The target was a DinB-like domain-containing protein from Bacillales.

Target sequence: MNAKELILLDLKETRRRFLKAVDGIPDEYLPWKPDAGALSIGHMIRHVLLHDYSWFMILTEQRLPTEEEKNPLWEVPYTSVQDEITHSSIYHEQFISYVESLDIADFASKLIQWPHRPIERYLGDALERKSYHDAVHTGQLLQYLRMLQLDRPDIWD

Starting minibinder sequence: GYSPEELKNLYAEVQTFVQAQTVIRNLVLELLKKNPNGDFSEEDQKLVDEALKKLEEIDQKYWEENQ

Co-folded model of the target and the binder:
Amino acid sequence: MNAKELILLDLKETRRRFLKAVDGIPDEYLPWKPDAGALSIGHMIRHVLLHDYSWFMILTEQRLPTEEEKNPLWEVPYTSVQDEITHSSIYHEQFISYVESLDIADFASKLIQWPHRPIERYLGDALERKSYHDAVHTGQLLQYLRMLQLDRPDIWD
Amino acid sequence: GYSPEELKNLYAEVQTFVQAQTVIRNLVLELLKKNPNGDFSEEDQKLVDEALKKLEEIDQKYWEENQ
């Protein structure tokens, strides 16, 4: 298994585990958060699921989405977990297809300019950071479920 | 309000995910450093196998400590 294959496996498995963790959450908990400064469950779910879109824009165009691009995706009411999954699935498919199209030789040689920061990252590093981000938030979500005394699914399979 | 014990248990979820992803990240970065053109060797397979074993150990330790 080469680095591209491993990155793809990790991206897909991390998303599968995140979706498993959110599947059983009752929609009434979407507004819940542990304190005033935290992301709510609904916000955290949307943040993770739409990260595919924003990361795609960074990697392909080296910019964040504009307000016009953001508003129809981020600035909508939270109604159900299933709606969040359904409305985001196309961006996950887009991201995976993009990564599948990449030449592995670019992973260690192509530099990505990060928007709004004086930082460059190699393409392979930037791709792996995507899975890392999603995994950290998966752990945070499981922490929220423990705080609420909700069932935590076995996502380690 | 959480007790020290409750905080330890809450933190265990995030810590386990961070440890597991650190193993995967280090493997990916090492493979890219050694084989920037994507050629895959028998030595690279050993690195993958060692990383997978570390992931199994992290998972097993988590289950033993949090059951």
């Amino acid at each position: 298994m080469n680095a591209k294959e491993l990155i793809l496996l990790d991206l897909k498995e991390t998303r599968r585990r995140f979706l498993k963790a959110v599947d059983g959450i009752p929609d009434e908990y979407l507004p819940w958060k542990p304190d005033a400064g935290a992301l709510s469950i609904g916000h955290m779910i949307r943040h993770v699921l739409l990260h595919d879109y924003s990361w795609f824009m960074i990697l392909t165009e080296q910019r964040l989405p504009t307000e016009e691009e953001k508003n129809p995706l981020w600035e909508v009411p939270y109604t159900s977990v299933q709606d969040e999954i359904t409305h985001s699935s196309i961006y996950h498919e887009q991201f995976i297809s993009y990564v599948e199209s990449l030449d592995i030789a670019d992973f260690a040689s192509k530099l990505i300019q990060w928007p709004h920061r004086p930082i460059e990252r190699y393409l392979g590093d930037a791709l792996e950071r995507k899975s890392y981000h999603d995994a950290v938030h998966t752990g945070q979500l499981l922490q929220y479920l423990r705080m609420l005394q909700l069932d935590r699914p076995d996502i380690w399979d | 309000g959480y007790s020290p014990e409750e905080l330890k248990n809450l933190y265990a979820e995030v810590q386990t995910f961070v440890q597991a992803q650190t193993v995967i990240r280090n493997l990916v970065l090492e493979l890219l450093k050694k084989n920037p053109n994507g050629d895959f060797s028998e030595e690279d397979q050993k690195l993958v196998d060692e990383a997978l074993k570390k992931l199994e150990e992290i998972d097993q330790k988590y289950w033993e400590e949090n059951q």

All structures and changes in binding described here were predicted, not measured.

## Step 1: T22M

The T22M variant's predicted grip on the target was about as tight as before. Position 22 lay in the binder's first helix, but the binder could not be placed reliably on the target with either threonine or methionine there, leaving no contacts to compare. The starting design remained the parent sequence, the one on which the next replacement was made.

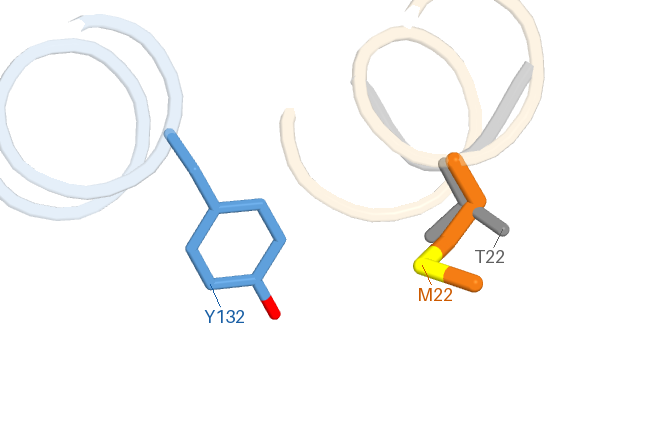
T22M near target Tyr132, with the old side chain in gray, the new one in orange and the target in blue. Throughout, dashed lines are the polar contacts of just the one model drawn; the text goes by what most predictions agree on, which may be fewer bonds.

## Step 2: F17A

The F17A variant's affinity was estimated to be higher than that of the parent sequence. The binder now took up a well-defined position, with Ala17 in its first helix just grazing target Ala135, Gly139 and Trp156. Since alanine itself made so little contact, the likely benefit was the removal of a ring too bulky to let the helix settle against the target. F17A was carried forward.

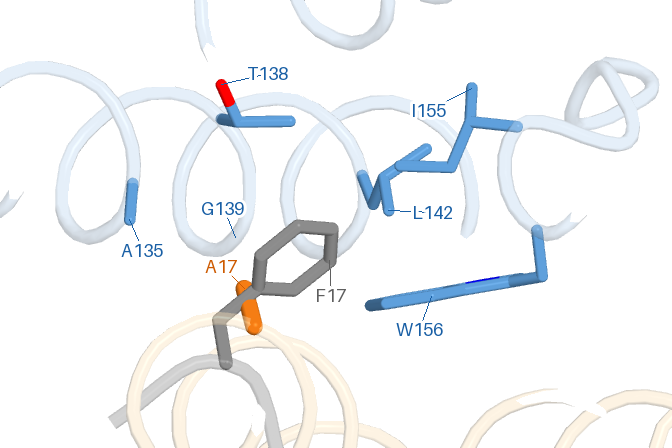
F17A among target Ala135, Thr138, Gly139, Leu142, Ile155 and Trp156.

## Step 3: N9L

After N9L, the binder showed roughly the same predicted affinity as the parent sequence. Asn9, in the binder's first helix, had only brushed target Arg146, whereas leucine rested against it. Hydrogen bonds also appeared from binder Gln21 to the backbone of target Glu128, and from the backbone of binder Asn66 to target Arg152. Extra contacts in a model need not add up to a better design, and Asn9 stayed.

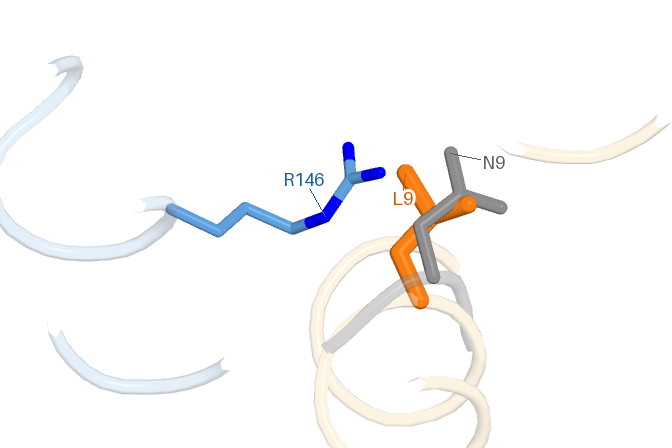
N9L beside target Arg146.

## Step 4: Y62P

Applied to the parent sequence, Y62P strongly disfavored predicted binding. Tyr62, in the binder's second helix, had lain against target Trp156, and with proline the binder's placement became uncertain. Proline has neither an aromatic ring nor the backbone NH used in helical hydrogen bonds, so lost packing and a distorted helix could both have contributed. Tyr62 was retained.

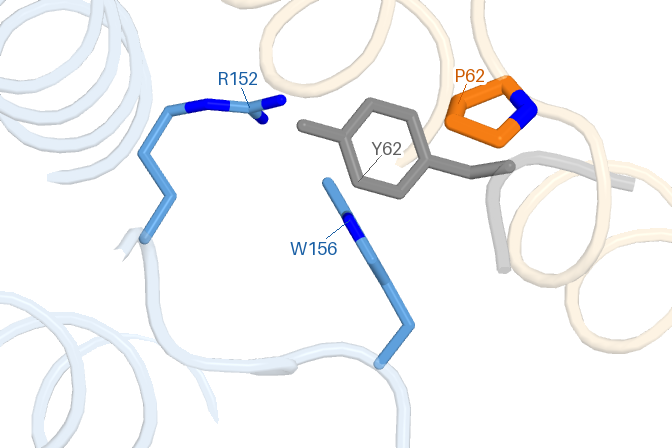
Y62P with target Arg152 and Trp156.

## Step 5: N9Q

Here N9Q kept modelled binding about steady. Glutamine, one carbon longer than asparagine, turned a glancing contact with target Arg146 into packing and a hydrogen bond. Binder Gln21 again gained a hydrogen bond to the backbone of target Glu128. As with leucine, closer contact with this arginine brought no evident benefit, and the parent sequence stood.

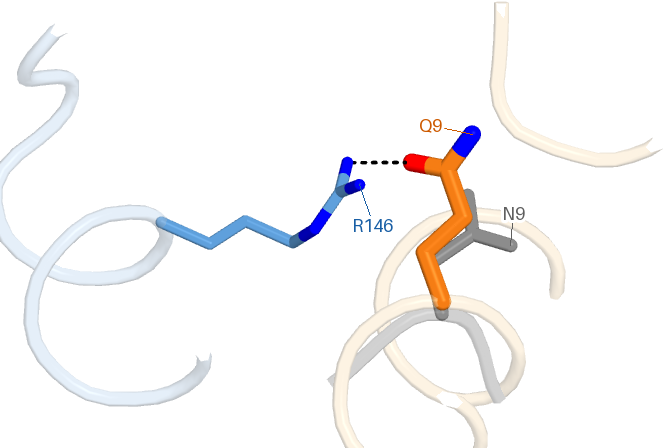
N9Q next to target Arg146.

## Step 6: A17W

A17W left predicted affinity greatly diminished versus the parent sequence. Binder Ala17 had sat lightly against target Ala135, Gly139 and Trp156, but tryptophan gave no dependable model of the complex. Phenylalanine and tryptophan had now both fared worse than alanine, which suggested that the first helix ran too close to the target here to admit a large ring. Ala17 was kept.

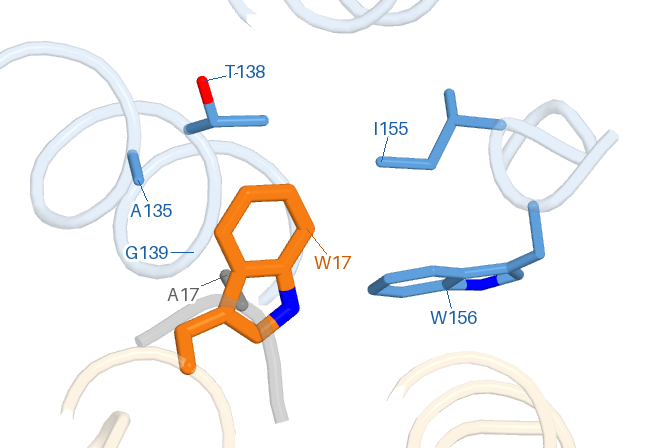
A17W among target Ala135, Thr138, Gly139, Ile155 and Trp156.

## Step 7: V14Q

The V14Q variant's computed grip on the target was looser than before. Val14, in the binder's first helix, had fitted against target Gly139 and Gln140, while glutamine left the binding arrangement unresolved. Having no side chain, a glycine leaves a shallow hollow on a helix, which plausibly suited compact, nonpolar valine better than a longer polar residue. The replacement was dropped.

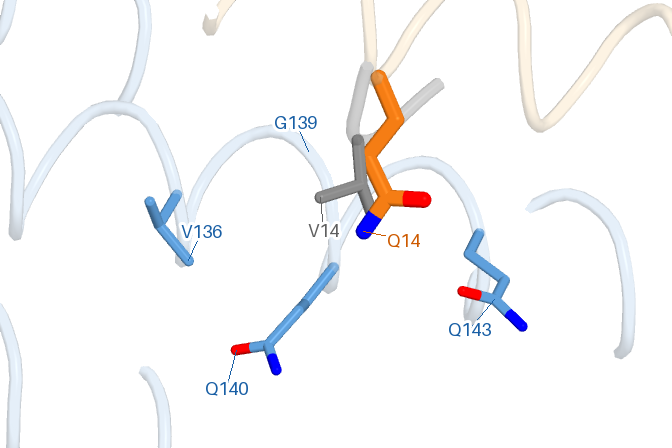
V14Q with target Val136, Gly139, Gln140 and Gln143.

## Step 8: N37Q

The N37Q variant's affinity was estimated to be close to that of the parent sequence. Asn37, in the loop between the binder's helices, had skimmed target Ile104 and Ala105, and glutamine did the same. Keeping the amide chemistry at such a marginal contact probably changed little. Asn37 remained.

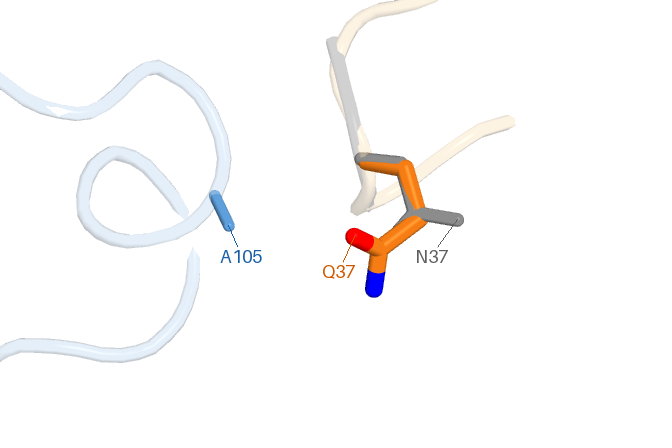
N37Q near target Ala105.

## Step 9: L29F

After L29F, the binder showed a large loss in predicted affinity relative to the parent sequence. Leu29, late in the binder's first helix, had leaned on target Asp125, and no trustworthy placement emerged with phenylalanine. Both residues are hydrophobic, so the difficulty may have been shape, with a broad, rigid ring unable to fit where leucine had. Leu29 stayed.

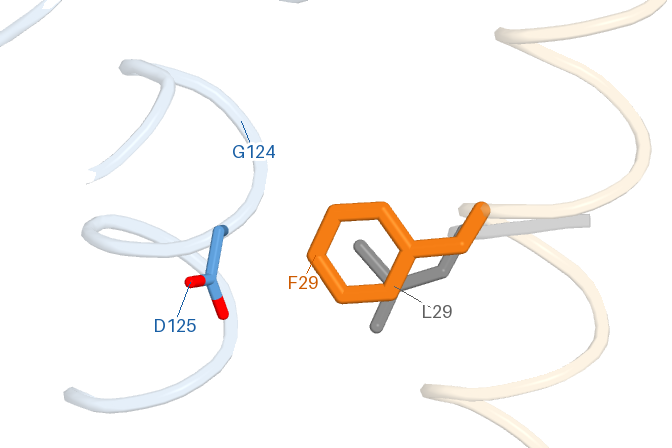
L29F beside target Gly124 and Asp125.

## Step 10: A20F

Applied to the parent sequence, A20F was predicted to be roughly neutral for binding. Ala20, in the binder's first helix, had scarcely reached target Arg17 and Trp156, while phenylalanine lay against target Glu13 and Arg17. Elsewhere, binder Leu10 gained a backbone hydrogen bond to target Gln143, and binder Glu13 and Val14 gained packing with target Arg152 and Gln143, respectively. Unlike binder position 17, this site appeared to have room for a ring, but filling it offered no advantage and Ala20 was kept.

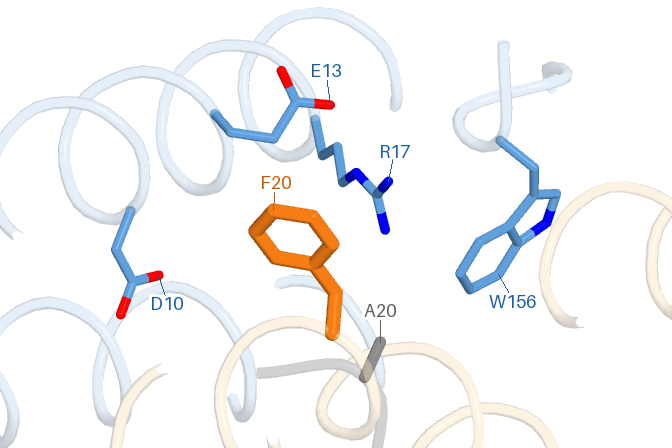
A20F with target Asp10, Glu13, Arg17 and Trp156.

## Step 11: N66W

Here N66W lowered predicted binding. Asn66, in the binder's C-terminal tail, had formed a hydrogen bond with target Arg146, and the tryptophan variant could not be positioned with confidence. Losing that polar contact or crowding the site might have been responsible, though the two could not be told apart. The replacement was not kept.

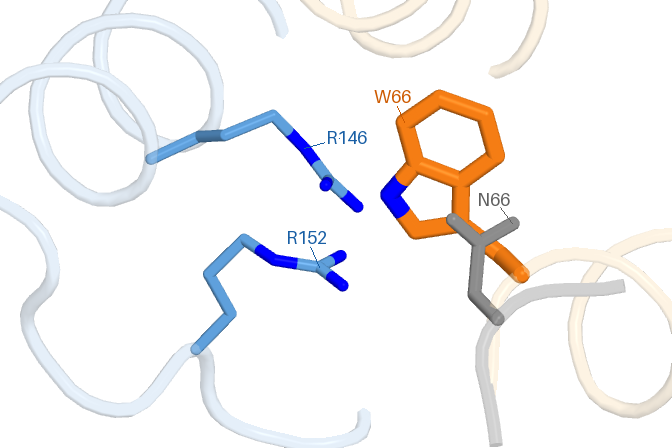
N66W near target Arg146 and Arg152.

## Step 12: D59F

D59F left predicted affinity greatly improved over the parent sequence. Asp59, in the binder's second helix, had made a salt bridge with target Arg17 and touched target Trp156. Phenylalanine gave up the salt bridge and packed against both residues. Binder Ala17 also settled onto target Trp156, while binder Val18 lost its packing with target Val136.

An aromatic ring can lie against both a tryptophan and the flat charged group of an arginine. That was probably worth more than the salt bridge, whose benefit is often offset by the cost of stripping water from the charges. D59F joined F17A in the parent sequence.

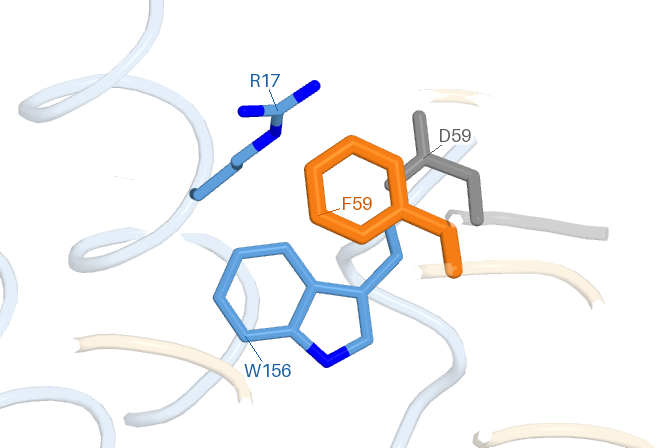
D59F with target Arg17 and Trp156.

## Step 13: D39E

The D39E variant's modelled grip on the target was tighter than before. Asp39, in the binder's connecting loop, had made only faint contact with target Asn2, and glutamate reached target Asn2 and Ile104 just as faintly. Binder Gln45 gained packing against target Met1. A longer side chain of the same charge may have let this region sit a little differently, but the contacts did not clearly explain the gain. D39E was carried forward.

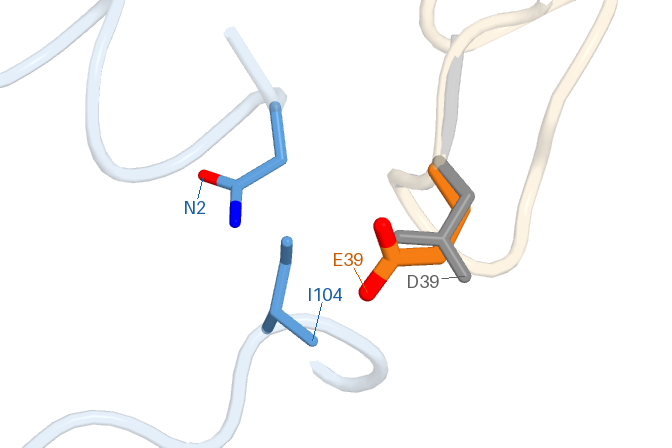
D39E near target Asn2 and Ile104.

## Step 14: Q21I

The Q21I variant's affinity was estimated to be far lower than that of the parent sequence. Gln21, midway along the binder's first helix, had hydrogen-bonded to target Asp10 and Ser131 while nestling against target Ser131, Tyr132 and Ala135. Isoleucine preserved the packing but could not form the hydrogen bonds.

Elsewhere, binder Ala17 and Leu27 lost their packing with target Trp156 and Leu6, respectively, and binder Tyr62 lost a hydrogen bond to target Arg152, although binder Val48 came to rest on target Leu6. The likeliest reading was that isoleucine left polar target groups without a partner and unsettled the wider fit. Gln21 was retained.

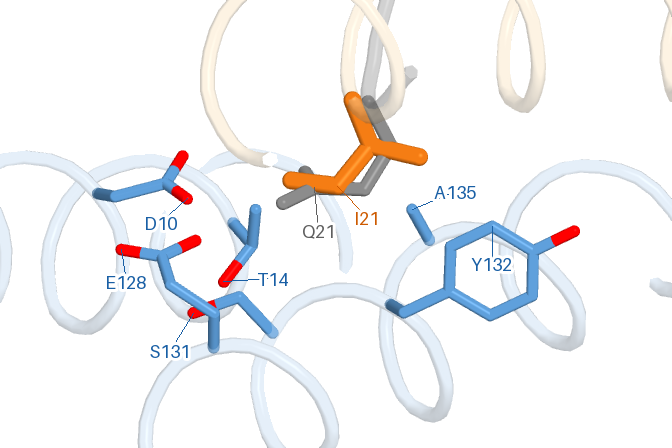
Q21I among target Asp10, Thr14, Glu128, Ser131, Tyr132 and Ala135.

## Step 15: N9K

After N9K, the binder showed a gain in predicted affinity over the parent sequence. By now binder Asn9 lay against target Arg146, and lysine kept that contact while bringing its own positive charge close to the arginine's. Binder Leu10 gained a backbone hydrogen bond to target Gln143, and binder Val18 lost its packing with target Tyr132.

Like charges normally repel, so the local contact did not explain the result. The new hydrogen bond may have helped, though it had also appeared with A20F to no advantage. Leucine and glutamine had been tried at position 9 in an earlier parent sequence, so they were not strict comparisons. N9K was carried forward.

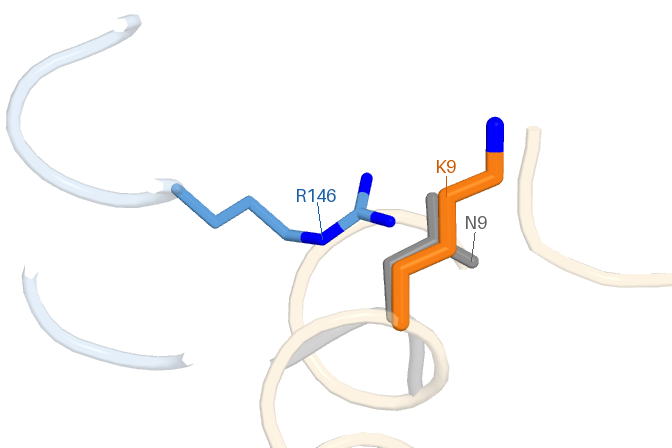
N9K beside target Arg146.

## Step 16: N26D

Applied to the parent sequence, N26D made little difference to computed binding. Neither residue at position 26, in the binder's first helix, held a lasting contact with the target. Neighboring binder Arg25 lost its salt bridge with target Asp125, apparently at little cost, which suggested that this pairing was not essential. Asn26 stayed.

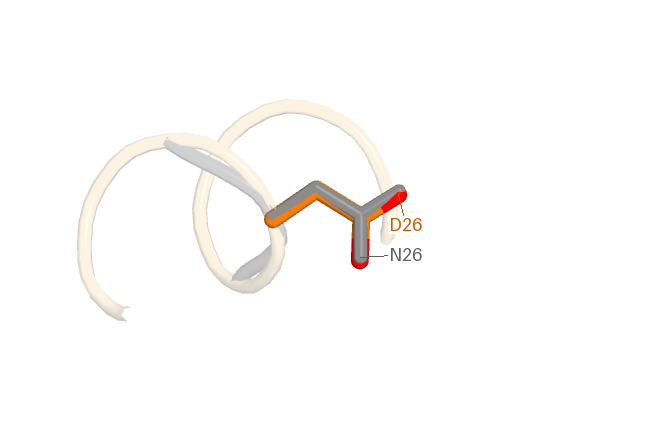
N26D, with no target residue near enough to be drawn.

## Step 17: V14G

Here V14G lowered predicted binding. Binder Val14 had packed against target Gly139, Gln140 and Gln143, whereas glycine hardly reached even Gly139. Binder Gln21 lost its hydrogen bond to target Ser131, and binder Glu13 shifted its packing from target Gln143 to Arg152. Binder Val18 gained contact with target Tyr132 and Val136, and the charge of binder Lys9 no longer sat close to target Arg146, but these changes did not compensate. Glycine probably left a gap and made the first helix less stable. Val14 was kept.

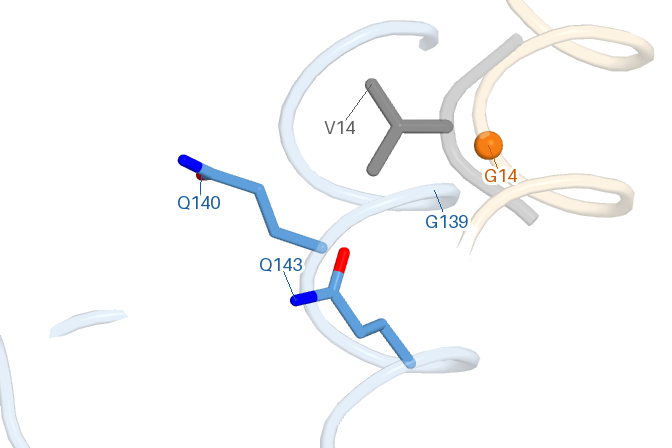
V14G with target Gly139, Gln140 and Gln143.

## The final design and the target's preferences

The best design of the series combined N9K, F17A, D39E and D59F. It was predicted to bind far better than the start, with a confidently modelled interface.

Final sequence: GYSPEELKKLYAEVQTAVQAQTVIRNLVLELLKKNPNGEFSEEDQKLVDEALKKLEEIFQKYWEENQ

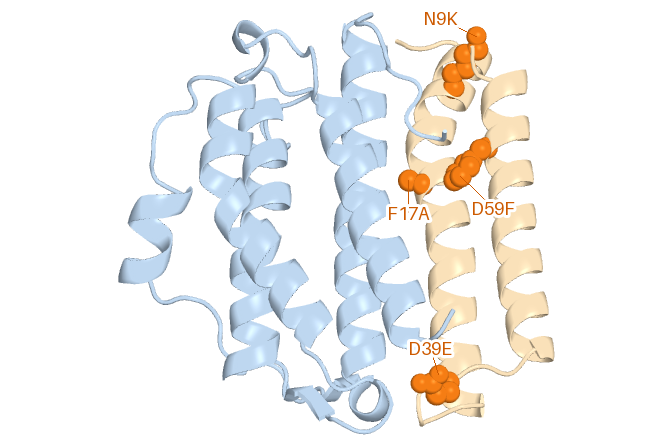
The whole final complex, with the target in pale blue, the binder in pale orange and the side chains that differ from the start as orange spheres.

The predictions favored a first helix closely matched to the target's surface. That meant compact, nonpolar valine at binder position 14 against target Gly139, small alanine at position 17, and glutamine at position 21 to hydrogen-bond with target Asp10 and Ser131. Leucine was preferred to phenylalanine at binder position 29, beside target Asp125. Binder Leu10, Glu13, Ile24, Val28 and Leu32 extended this face in the final model, but their importance was not tested by replacement.

On the second helix, the predictions favored aromatic side chains, with binder Phe59 and Tyr62 against target Trp156 and Phe59 also meeting target Arg17. In the binder's tail, small, polar Asn66 was preferred to tryptophan near target Arg146 and Arg152. Binder Lys9 and Glu39 also improved predicted binding, for reasons too uncertain to generalize.

The choices to avoid in the binder, according to the predictions, were large rings at positions 17, 29 and 66, glycine or glutamine at 14, proline at 62, and a nonpolar residue such as isoleucine at 21. Overall, they favored small side chains where the helices met closely, hydrogen-bonding partners for target Asp10 and Ser131, and aromatic packing from the second helix around target Trp156.